# A minibinder on the lysine-rich helical face of cytochrome c556

Target, cytochrome c556 from Alphaproteobacteria (possibly one domain of it): MKPFILLSILAGTLFTFSAQAGVVEDRKANFKNNVTILKAIRGQIQAGDFEAISAGAQSISSWASQMPEFFPEGSESKGALDAIWMDFDDFRAKADANKQAALKLDAAAKATDSEKIMSAVQELSGTCKSCHQSYKAN

Starting minibinder, 64 residues: SEPLSDEDFEILWSIFETLMFTLEVKGDEEADMEALERAFVRAARAKGFSEEEAEDAFDSFVHL

Modelled complex:
């Protein structure tokens, strides 16, 4: 029985990551995931699956708190305006507003209050709109 | 391409938001996103936007 030593073939080439390329793909995936979460909420209310709504709200809130870190200088993409980096403090404030709206959604879901859930979804969508209106292709 | 006017943004965002919250979700994430895009493009074209304008707007609304 031969001992099998395979560890030396996993030559991990330590690449310096191009943070800008990877970070753009990562933030796009996170924003797309938010859309997926929001689309599912009406069906989750109808099914009484308030735990799923709470989990989704927590995901949106967690992303919102990390979001500014995914916009380093030099990470421009189609649709993202240079204004993001010119007025980064406001961009962070809008990310925080999005986070706070997601926390309200989580609280409403934990209270199993469908009317408050729909109200919180409307507020959350409004914070998304505000950021897109200020910082996309304009 | 030219940036969206405030009026055009309001029209397109209203379409996007309405469809995001009313279109049936079937559980296949990729297919559901494609269905959302198709419905958005159709509605935007009915308002007079080109297919390219609608597709660009959708991409920027789904990503930043």
């Amino acid at each position: 029985m031969k001992p099998f030593i395979l560890l030396s073939i996993l030559a991990g080439t330590l690449f310096t990551f191009s943070a800008q390329a990877g970070v753009v793909e990562d933030r796009k995936a996170n924003f797309k995931n938010n859309v997926t979460i929001l689309k599912a909420i009406r069906g989750q209310i109808q099914a009484g699956d308030f735990e799923a709504i709470s989990a989704g709200a927590q995901s949106i809130s967690s992303w919102a708190s990390q979001m500014p870190e995914f916009f380093p200088e030099g990470s421009e993409s189609k649709g993202a305006l240079d204004a993001i980096w010119m007025d980064f403090d406001d961009f962070r404030a809008k990310a925080d507003a999005n986070k706070q709206a997601a926390l309200k959604l989580d609280a409403a879901a934990k209270a199993t209050d469908s009317e408050k859930i729909m109200s919180a979804v409307q507020e959350l969508s409004g914070t998304c709109k505000s950021c897109h209106q200020s910082y996309k292709a304009n | 391409s030219e940036p969206l006017s405030d009026e055009d943004f309001e029209i397109l965002w209203s379409i996007f938001e309405t469809l995001m919250f009313t279109l049936e979700v079937k559980g296949d994430e990729e297919a559901d996103m494609e269905a959302l895009e198709r419905a958005f493009v159709r509605a935007a074209r009915a308002k007079g936007f080109s297919e390219e304008e609608a597709e660009d707007a959708f991409d920027s609304f789904v990503h930043l």

## The site

The target offers a mixed surface, mostly helical. Lysines K28, K32, K39 and K129 supply positive charge, with R42 nearby. Among them lie greasy residues: F31, V35, L38, F91 and V121. C128, C131 and H132 belong to the CXXCH motif through which c-type cytochromes hold heme. Loop residues F71, K136 and N138 complete the site.

The starting binder meets this surface mainly with helix 1. Its F9 and W13 lie against K129 and H132, E10 pairs with K129, and M20 covers V35, L38 and K39. Helix 2 adds E29 and M33, while helix 3 and the C-terminal tail add S60, V62, H63 and L64.

Every structure and every verdict on binding below comes from computation, not from an experiment.

## Helix 1 and its neighbors

The first mutant combines E17T, E29V and F61Y. In the starting design, binder E17 hydrogen-bonds to target S125, E29 hydrogen-bonds to T36, and F61 only grazes H132. The triple mutant is predicted to behave as a badly compromised binder, so the starting design remains the working design. The model offers no trustworthy placement for the new side chains. One likely factor is that valine at 29 has no side-chain group to hydrogen-bond with T36.

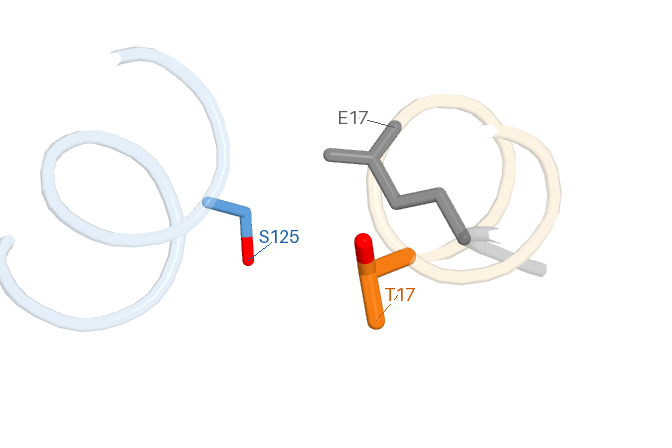
Close-up of E17T with target residue S125; the old side chain is gray, the new one orange and the target blue. Each close-up shows one of several predicted models, with close polar atoms joined by dashes; the description keeps to bonds found in a majority of the models.

The next mutant carries F9I and F21I. F9 sits against K129, H132 and Q133; F21 covers L38, V121 and S125, and its backbone hydrogen-bonds to R42. Scored against the target, the pair shows a large predicted loss in affinity, and neither edit is kept. The new contacts cannot be read with confidence. Isoleucine stays greasy but has no aromatic ring, which may matter at either position.

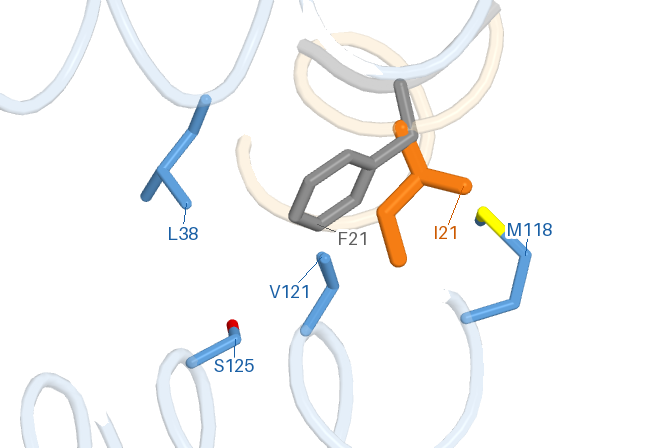
Close-up of F21I with target residues L38, M118, V121 and S125.

F9 changes again in F9S, alongside L36Q and F61L. L36, on helix 2, brushes V35 and K39, and F61 again touches H132 only lightly. Once these edits are made, the modeled interaction with the target is severely undermined, and the working design is unchanged. No reliable interface emerges. Serine is small and polar, so it probably cannot replace the broad contact F9 makes.

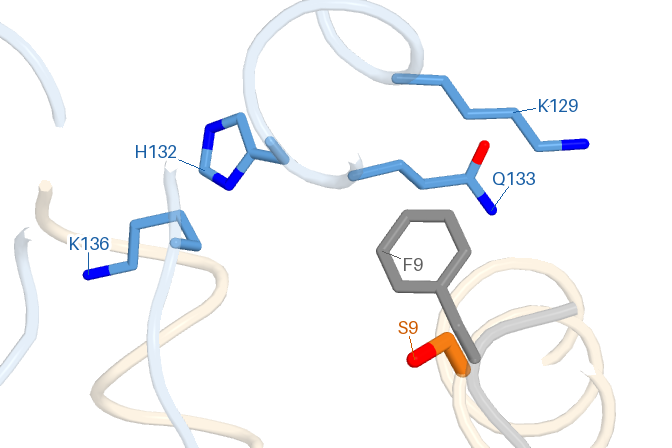
Close-up of F9S with target residues K129, H132, Q133 and K136.

Another mutant joins M33K, F61M and L64Y. M33 packs against K32 and V35, F61 has its slight contact with H132, and L64 in the tail meets F31, F71, F91 and K136. There is reason to expect much weaker binding from this combination, and it is set aside. Its contacts are unresolved, but K33 would bring a positive charge close to the target's K32, a plausible source of repulsion.

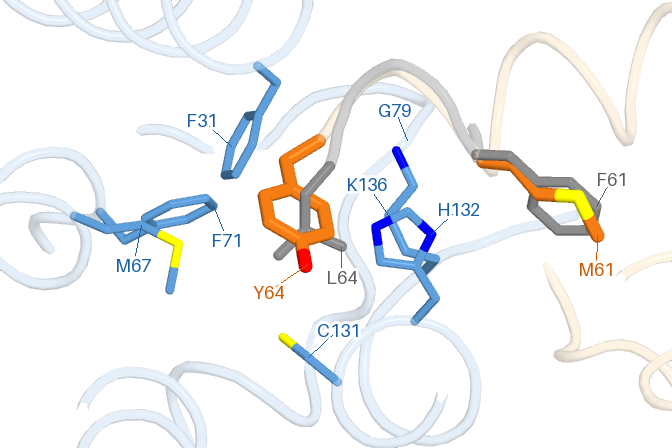
Close-up of F61M and L64Y with target residues F31, M67, F71, G79, C131, H132 and K136.

## The N-terminal loop, position 21 and the tail

E2P, F21L and F49Y come next. E2 and F49 lie in loops and have no steady target contact, whereas F21 holds L38, V121 and S125. This mutant is predicted to behave as an improved binder, and all three edits enter the working design. P2 gains a backbone hydrogen bond to N138. L21 keeps its backbone bond to R42 and its packing on V121, but gives up L38 and S125; Y49 still touches nothing steadily, and E10 loses its hydrogen bond to Q133. With contacts both gained and lost, they do not explain the improvement.

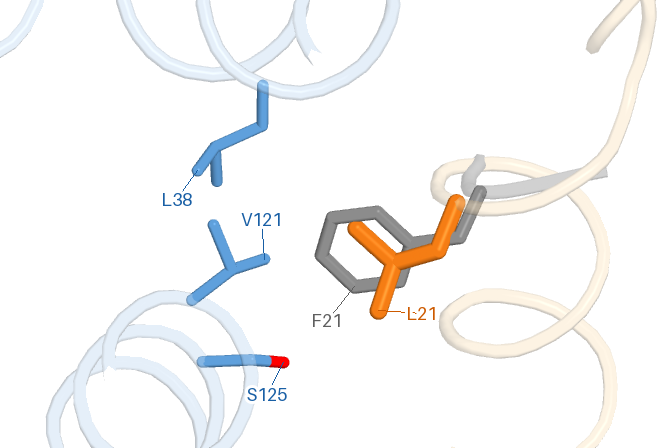
Close-up of F21L with target residues L38, V121 and S125.

On that background, S60A and L64M are made together. S60 packs on K136 and hydrogen-bonds to H132 through its backbone; L64 lies among F31, F71, F91 and K136. Scored against the target, the mutant shows a predicted gain in affinity, and both edits carry forward. A60 keeps both contacts of S60. M64 stays on F31 and F91, reaches C131 and H132, and adds a backbone hydrogen bond to K136. Methionine's long, flexible side chain may suit this greasy patch, though the two edits are not separated.

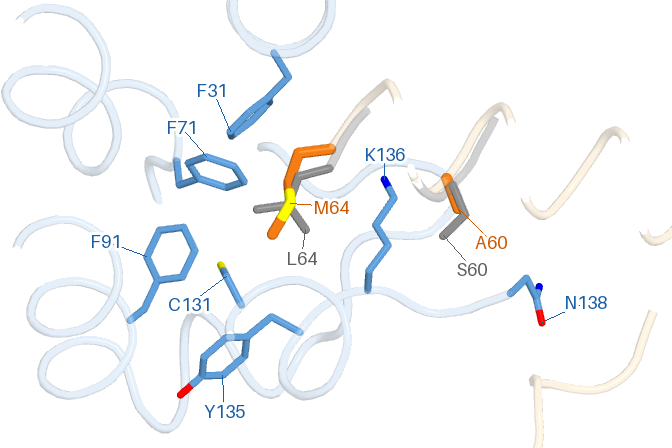
Close-up of S60A and L64M with target residues F31, F71, F91, C131, Y135, K136 and N138.

## Helix 3 and the tail, with helix 1 opposite

S50T and E53R fall in the loop before helix 3 and at that helix's start, where neither old residue has a steady contact. Once they are made, the predicted interaction is preserved about as in the working design, which therefore stays as it is. T50 still meets nothing, and R53 merely brushes N138. Edits this far from the main contacts probably have little to disturb.

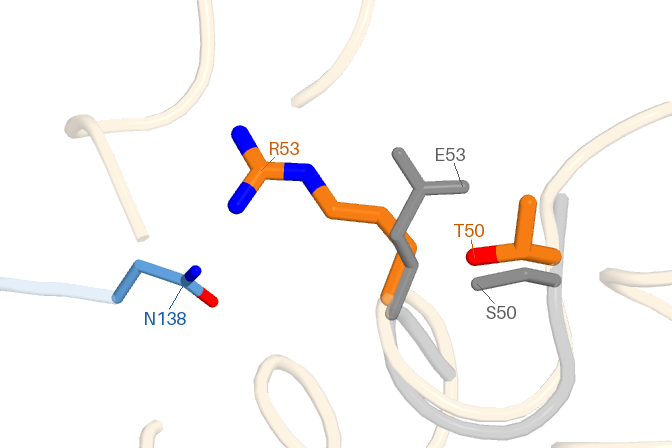
Close-up of S50T and E53R with target residue N138.

E17F, A60Y and M64Q form the following mutant. E17 bonds to and packs on S125, A60 contacts H132 and K136, and M64 holds the tail against F31, F91, C131 and H132. There is reason to expect far weaker binding to the target, and none of the three is adopted. The model gives no dependable contacts. Tyrosine is much larger than alanine, so crowding at position 60 is one possible cause.

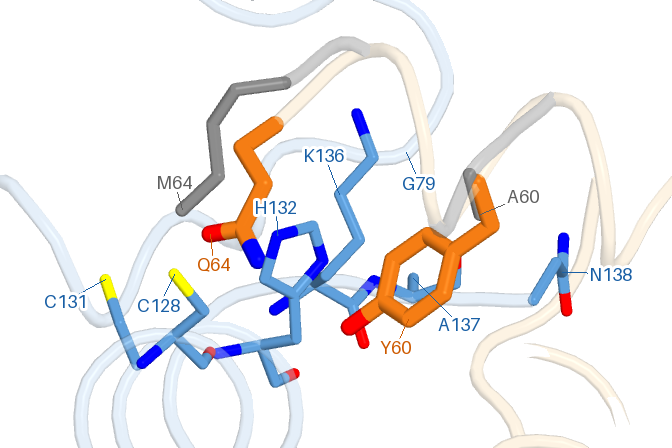
Close-up of A60Y and M64Q, laid onto the earlier design's pose, with target residues G79, C128, C131, H132, K136, A137 and N138.

M64Q returns with M20R and L21M. M20 packs on V35, L38 and K39, and L21 on V121, with its backbone bonded to R42. The mutant is predicted to behave as a heavily compromised binder, and the working design holds. Its interface is too uncertain to interpret residue by residue. R20 would place positive charge near K39, much as K33 would near K32, so repulsion is again a reasonable suspicion.

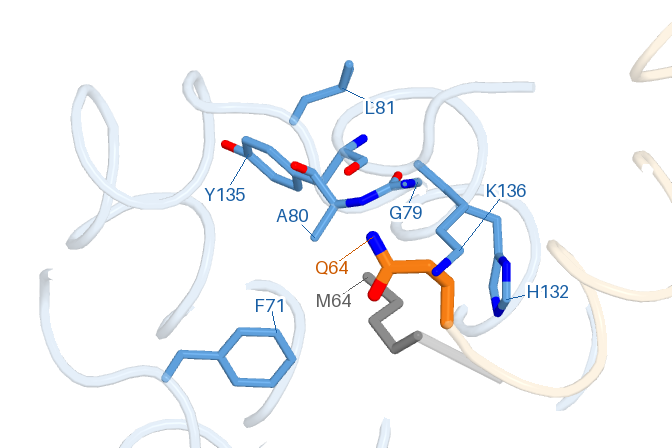
Close-up of M64Q, laid onto the earlier design's pose, with target residues F71, G79, A80, L81, H132, Y135 and K136.

In F9Q with A60D, the F9 contacts with K129, H132 and Q133 are at stake, along with A60's place beside H132 and K136. Scored against the target, this mutant shows a large predicted loss in affinity, and it is dropped. No firm pose is available. Glutamine can hydrogen-bond but lacks F9's greasy ring, which may be part of the cost; the role of D60 remains unclear.

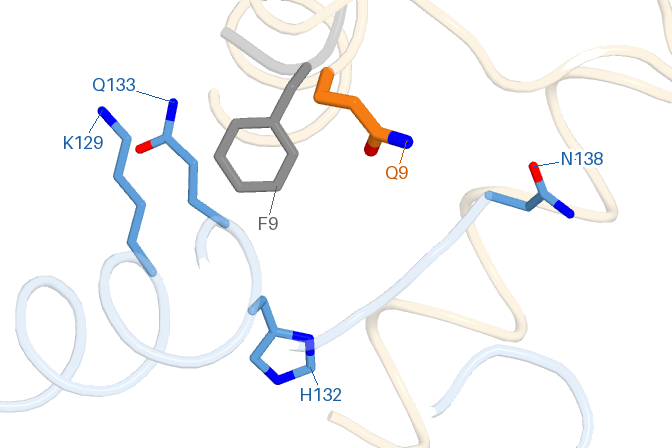
Close-up of F9Q, laid onto the earlier design's pose, with target residues K129, H132, Q133 and N138.

E17Y, D56V and M64F are tried together. E17 holds S125, D56 now only grazes N138, and M64 occupies its patch around F31, F91, C131 and H132. Once the three edits are made, the predicted interaction is strongly undermined, and the working design is retained. The replacement contacts are not resolved. E17Y and D56V both remove negative charge from a binder facing many lysines, which may contribute.

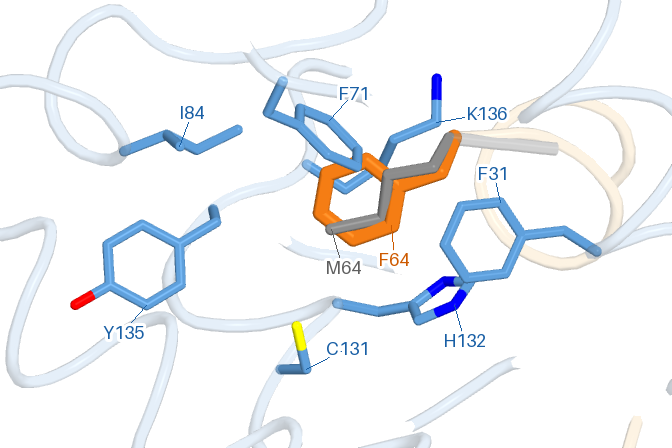
Close-up of M64F with target residues F31, F71, I84, C131, H132, Y135 and K136.

## Greasy contacts of all three helices

L21V and L36I are both small changes. L21 packs on V121 and bonds to R42 through its backbone; L36 lightly touches V35 and K39. There is reason to expect much weaker binding from the pair, and the leucines stay. The model commits to no clear interface. Valine is shorter than leucine and may fill the space beside V121 less well.

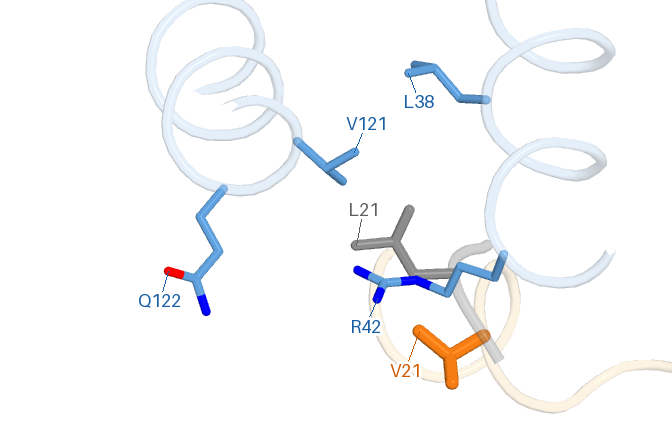
Close-up of L21V with target residues L38, R42, V121 and Q122.

F9Q appears again, now with E29D. F9 has its usual three partners, and E29 packs on T36. The mutant is predicted to behave as a far poorer binder, so both old residues remain. Here the contacts can be read: Q9 has no steady target contact, while D29 still packs on T36. The visible damage is therefore at position 9, where the aromatic ring is gone, although the two edits are not tested apart.

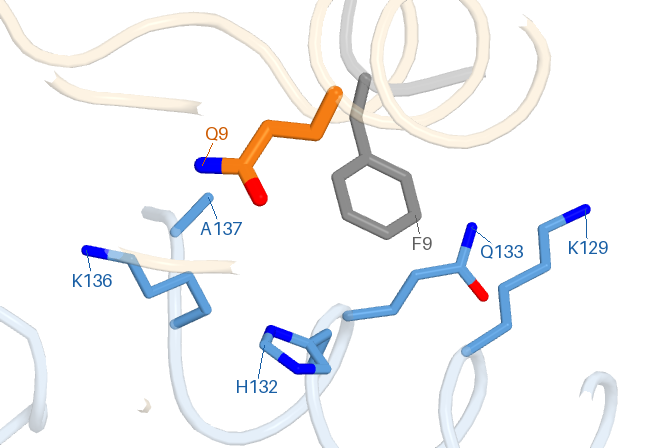
Close-up of F9Q with target residues K129, H132, Q133, K136 and A137.

F16V and H63Q pair helix 1 with the tail. F16 packs on V35; H63 lies on K28 and K32, and its backbone bonds to K136. Scored against the target, the mutant shows a large predicted loss in affinity and is not carried forward. Neither new side chain is placed with confidence. Valine offers much less greasy surface than phenylalanine, which could weaken the contact with V35.

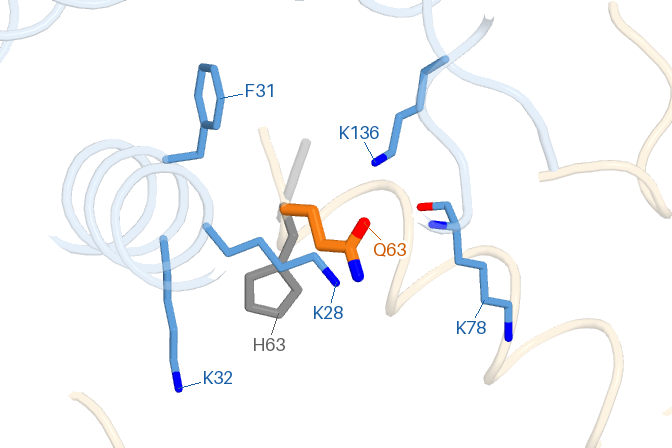
Close-up of H63Q, laid onto the earlier design's pose, with target residues K28, F31, K32, K78 and K136.

E29V now comes with V62Y. E29 packs on T36, while V62 covers K32 and V35 and shares a backbone-to-backbone hydrogen bond with K32. Once these edits are made, the predicted interaction is badly undermined, and the working design is untouched. The contacts cannot be traced. Tyrosine is considerably bulkier than valine and may not fit at 62, but V29 could be equally to blame.

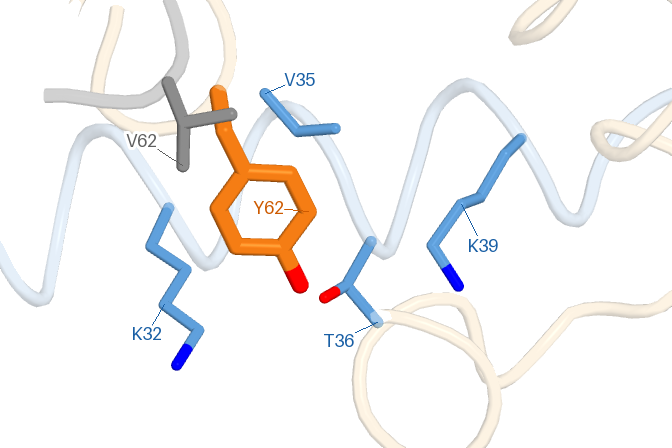
Close-up of V62Y, laid onto the earlier design's pose, with target residues K32, V35, T36 and K39.

## The N-terminal loop and the ends of helix 1

L4S and D6Y alter the binder's start. L4 packs on N138, and D6 barely meets Q133. There is reason to expect weaker binding, a plain loss rather than a large one, and neither edit is kept. S4 loses its hold on N138, while Y6 touches Q133 as lightly as D6 does. Serine's smaller side chain probably accounts for the lost contact.

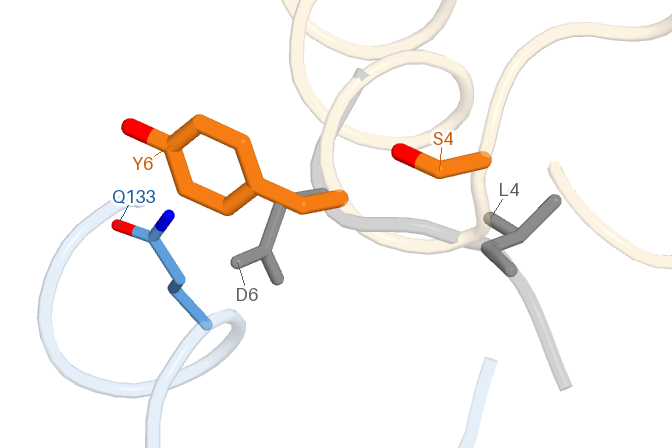
Close-up of L4S and D6Y, with the old binder laid onto the new pose, and target residue Q133.

V25T, A60S and M64L follow. V25 packs on K39, A60 contacts H132 and K136, and M64 has its wide set of partners. The mutant is predicted to behave as a compromised binder, again by a plain margin, and A60 and M64 stay. T25 keeps K39, S60 adds a hydrogen bond to N138, and the backbone of T22 gains one to R42. L64, however, meets F71 but loses C131, H132 and the backbone bond to K136. That loss may outweigh the gains.

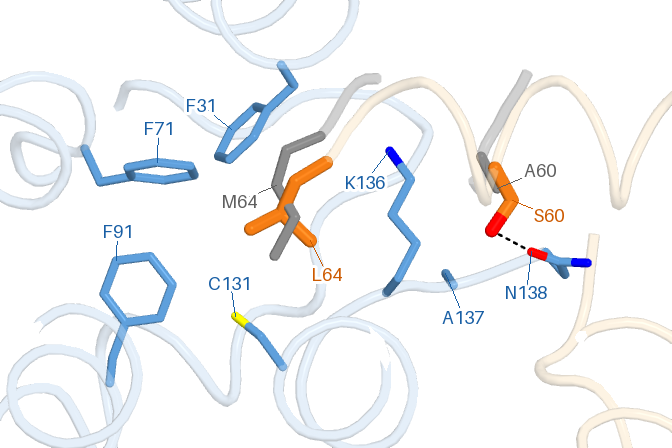
Close-up of A60S and M64L with target residues F31, F71, F91, C131, K136, A137 and N138.

P3L and F9H make the next mutant. P3 grazes N138, and F9 lies on K129, H132 and Q133. Scored against the target, it shows essentially no predicted change in affinity, so the working design is not replaced. L3 reaches L81 and A137, H9 keeps K129 and Q133 and hydrogen-bonds to H132, and S1 bonds to the backbone of N138. Histidine is also aromatic, which may be why it can stand in for phenylalanine.

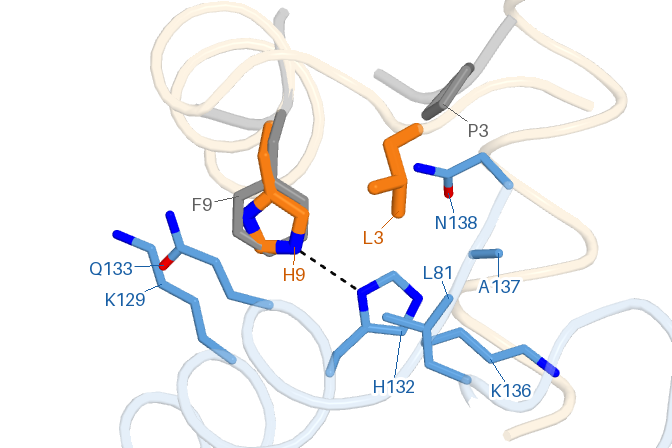
Close-up of P3L and F9H with target residues L81, K129, H132, Q133, K136, A137 and N138.

P3A, T22S and L23M alter three residues with only faint contacts: P3 with N138, T22 with R42, and L23 with K39. Once they are made, the predicted interaction is strengthened, and all three edits join the working design. A3 still only brushes N138. S22 gains a backbone hydrogen bond to R42, and M23 touches both K39 and R42 lightly. The new bond may help, but these small changes do not fully explain the gain.

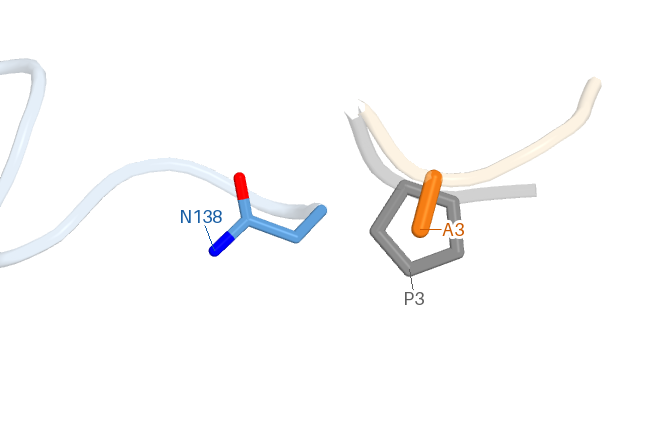
Close-up of P3A with target residue N138.

## The final complex

This last mutant is the best design overall, predicted to bind far better than the start. It carries E2P, P3A, F21L, T22S, L23M, F49Y, S60A and L64M.

Final design: SPALSDEDFEILWSIFETLMLSMEVKGDEEADMEALERAFVRAARAKGYSEEEAEDAFDAFVHM

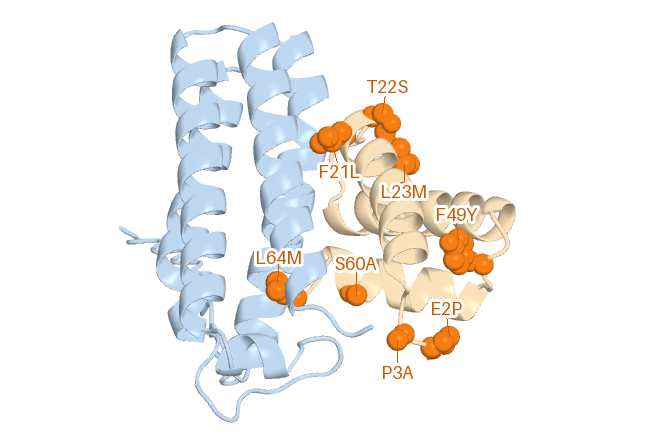
The whole final complex, with the target pale blue, the binder pale orange and the side chains that differ from the start shown as orange spheres.

## What this target wants from a binder

Every mutant combines edits, so these lessons are leanings, not proofs. The predictions favor an aromatic residue at position 9, against K129, H132 and Q133: isoleucine, serine and glutamine all appear in much weaker mutants, while histidine appears in one that holds level. W13 and E10 contact the same area but are never varied.

Further along helix 1, the predictions favor keeping E17 beside S125, F16 on V35, and leucine at 21 beside V121. Threonine, phenylalanine and tyrosine at 17 all coincide with large losses, as do isoleucine, methionine and valine at 21. M20 and M33 are best left greasy, since each mutant that puts a positive charge there, near the target's lysines, fares far worse. E29 is also worth keeping beside T36.

At position 60 the predictions favor a small residue: alanine is in the final design, and the mutants with tyrosine or aspartate do much worse. At 64, methionine looks best suited to the patch around F31 and C131. Leucine serves in the starting design but accompanies a loss when it returns, while glutamine, tyrosine and phenylalanine appear only in much weaker mutants. V62 and H63 are safest unchanged, and L4 is worth keeping for its contact with N138.

The loop edits at 2, 3, 22, 23 and 49 arrive in groups that improve the prediction, so their separate worth is unknown. In short, the predictions favor an aromatic anchor at 9, well-fitted greasy side chains along the helices, and acids kept at 17 and 29. They warn against added positive charge near the lysines and against bulk at 60.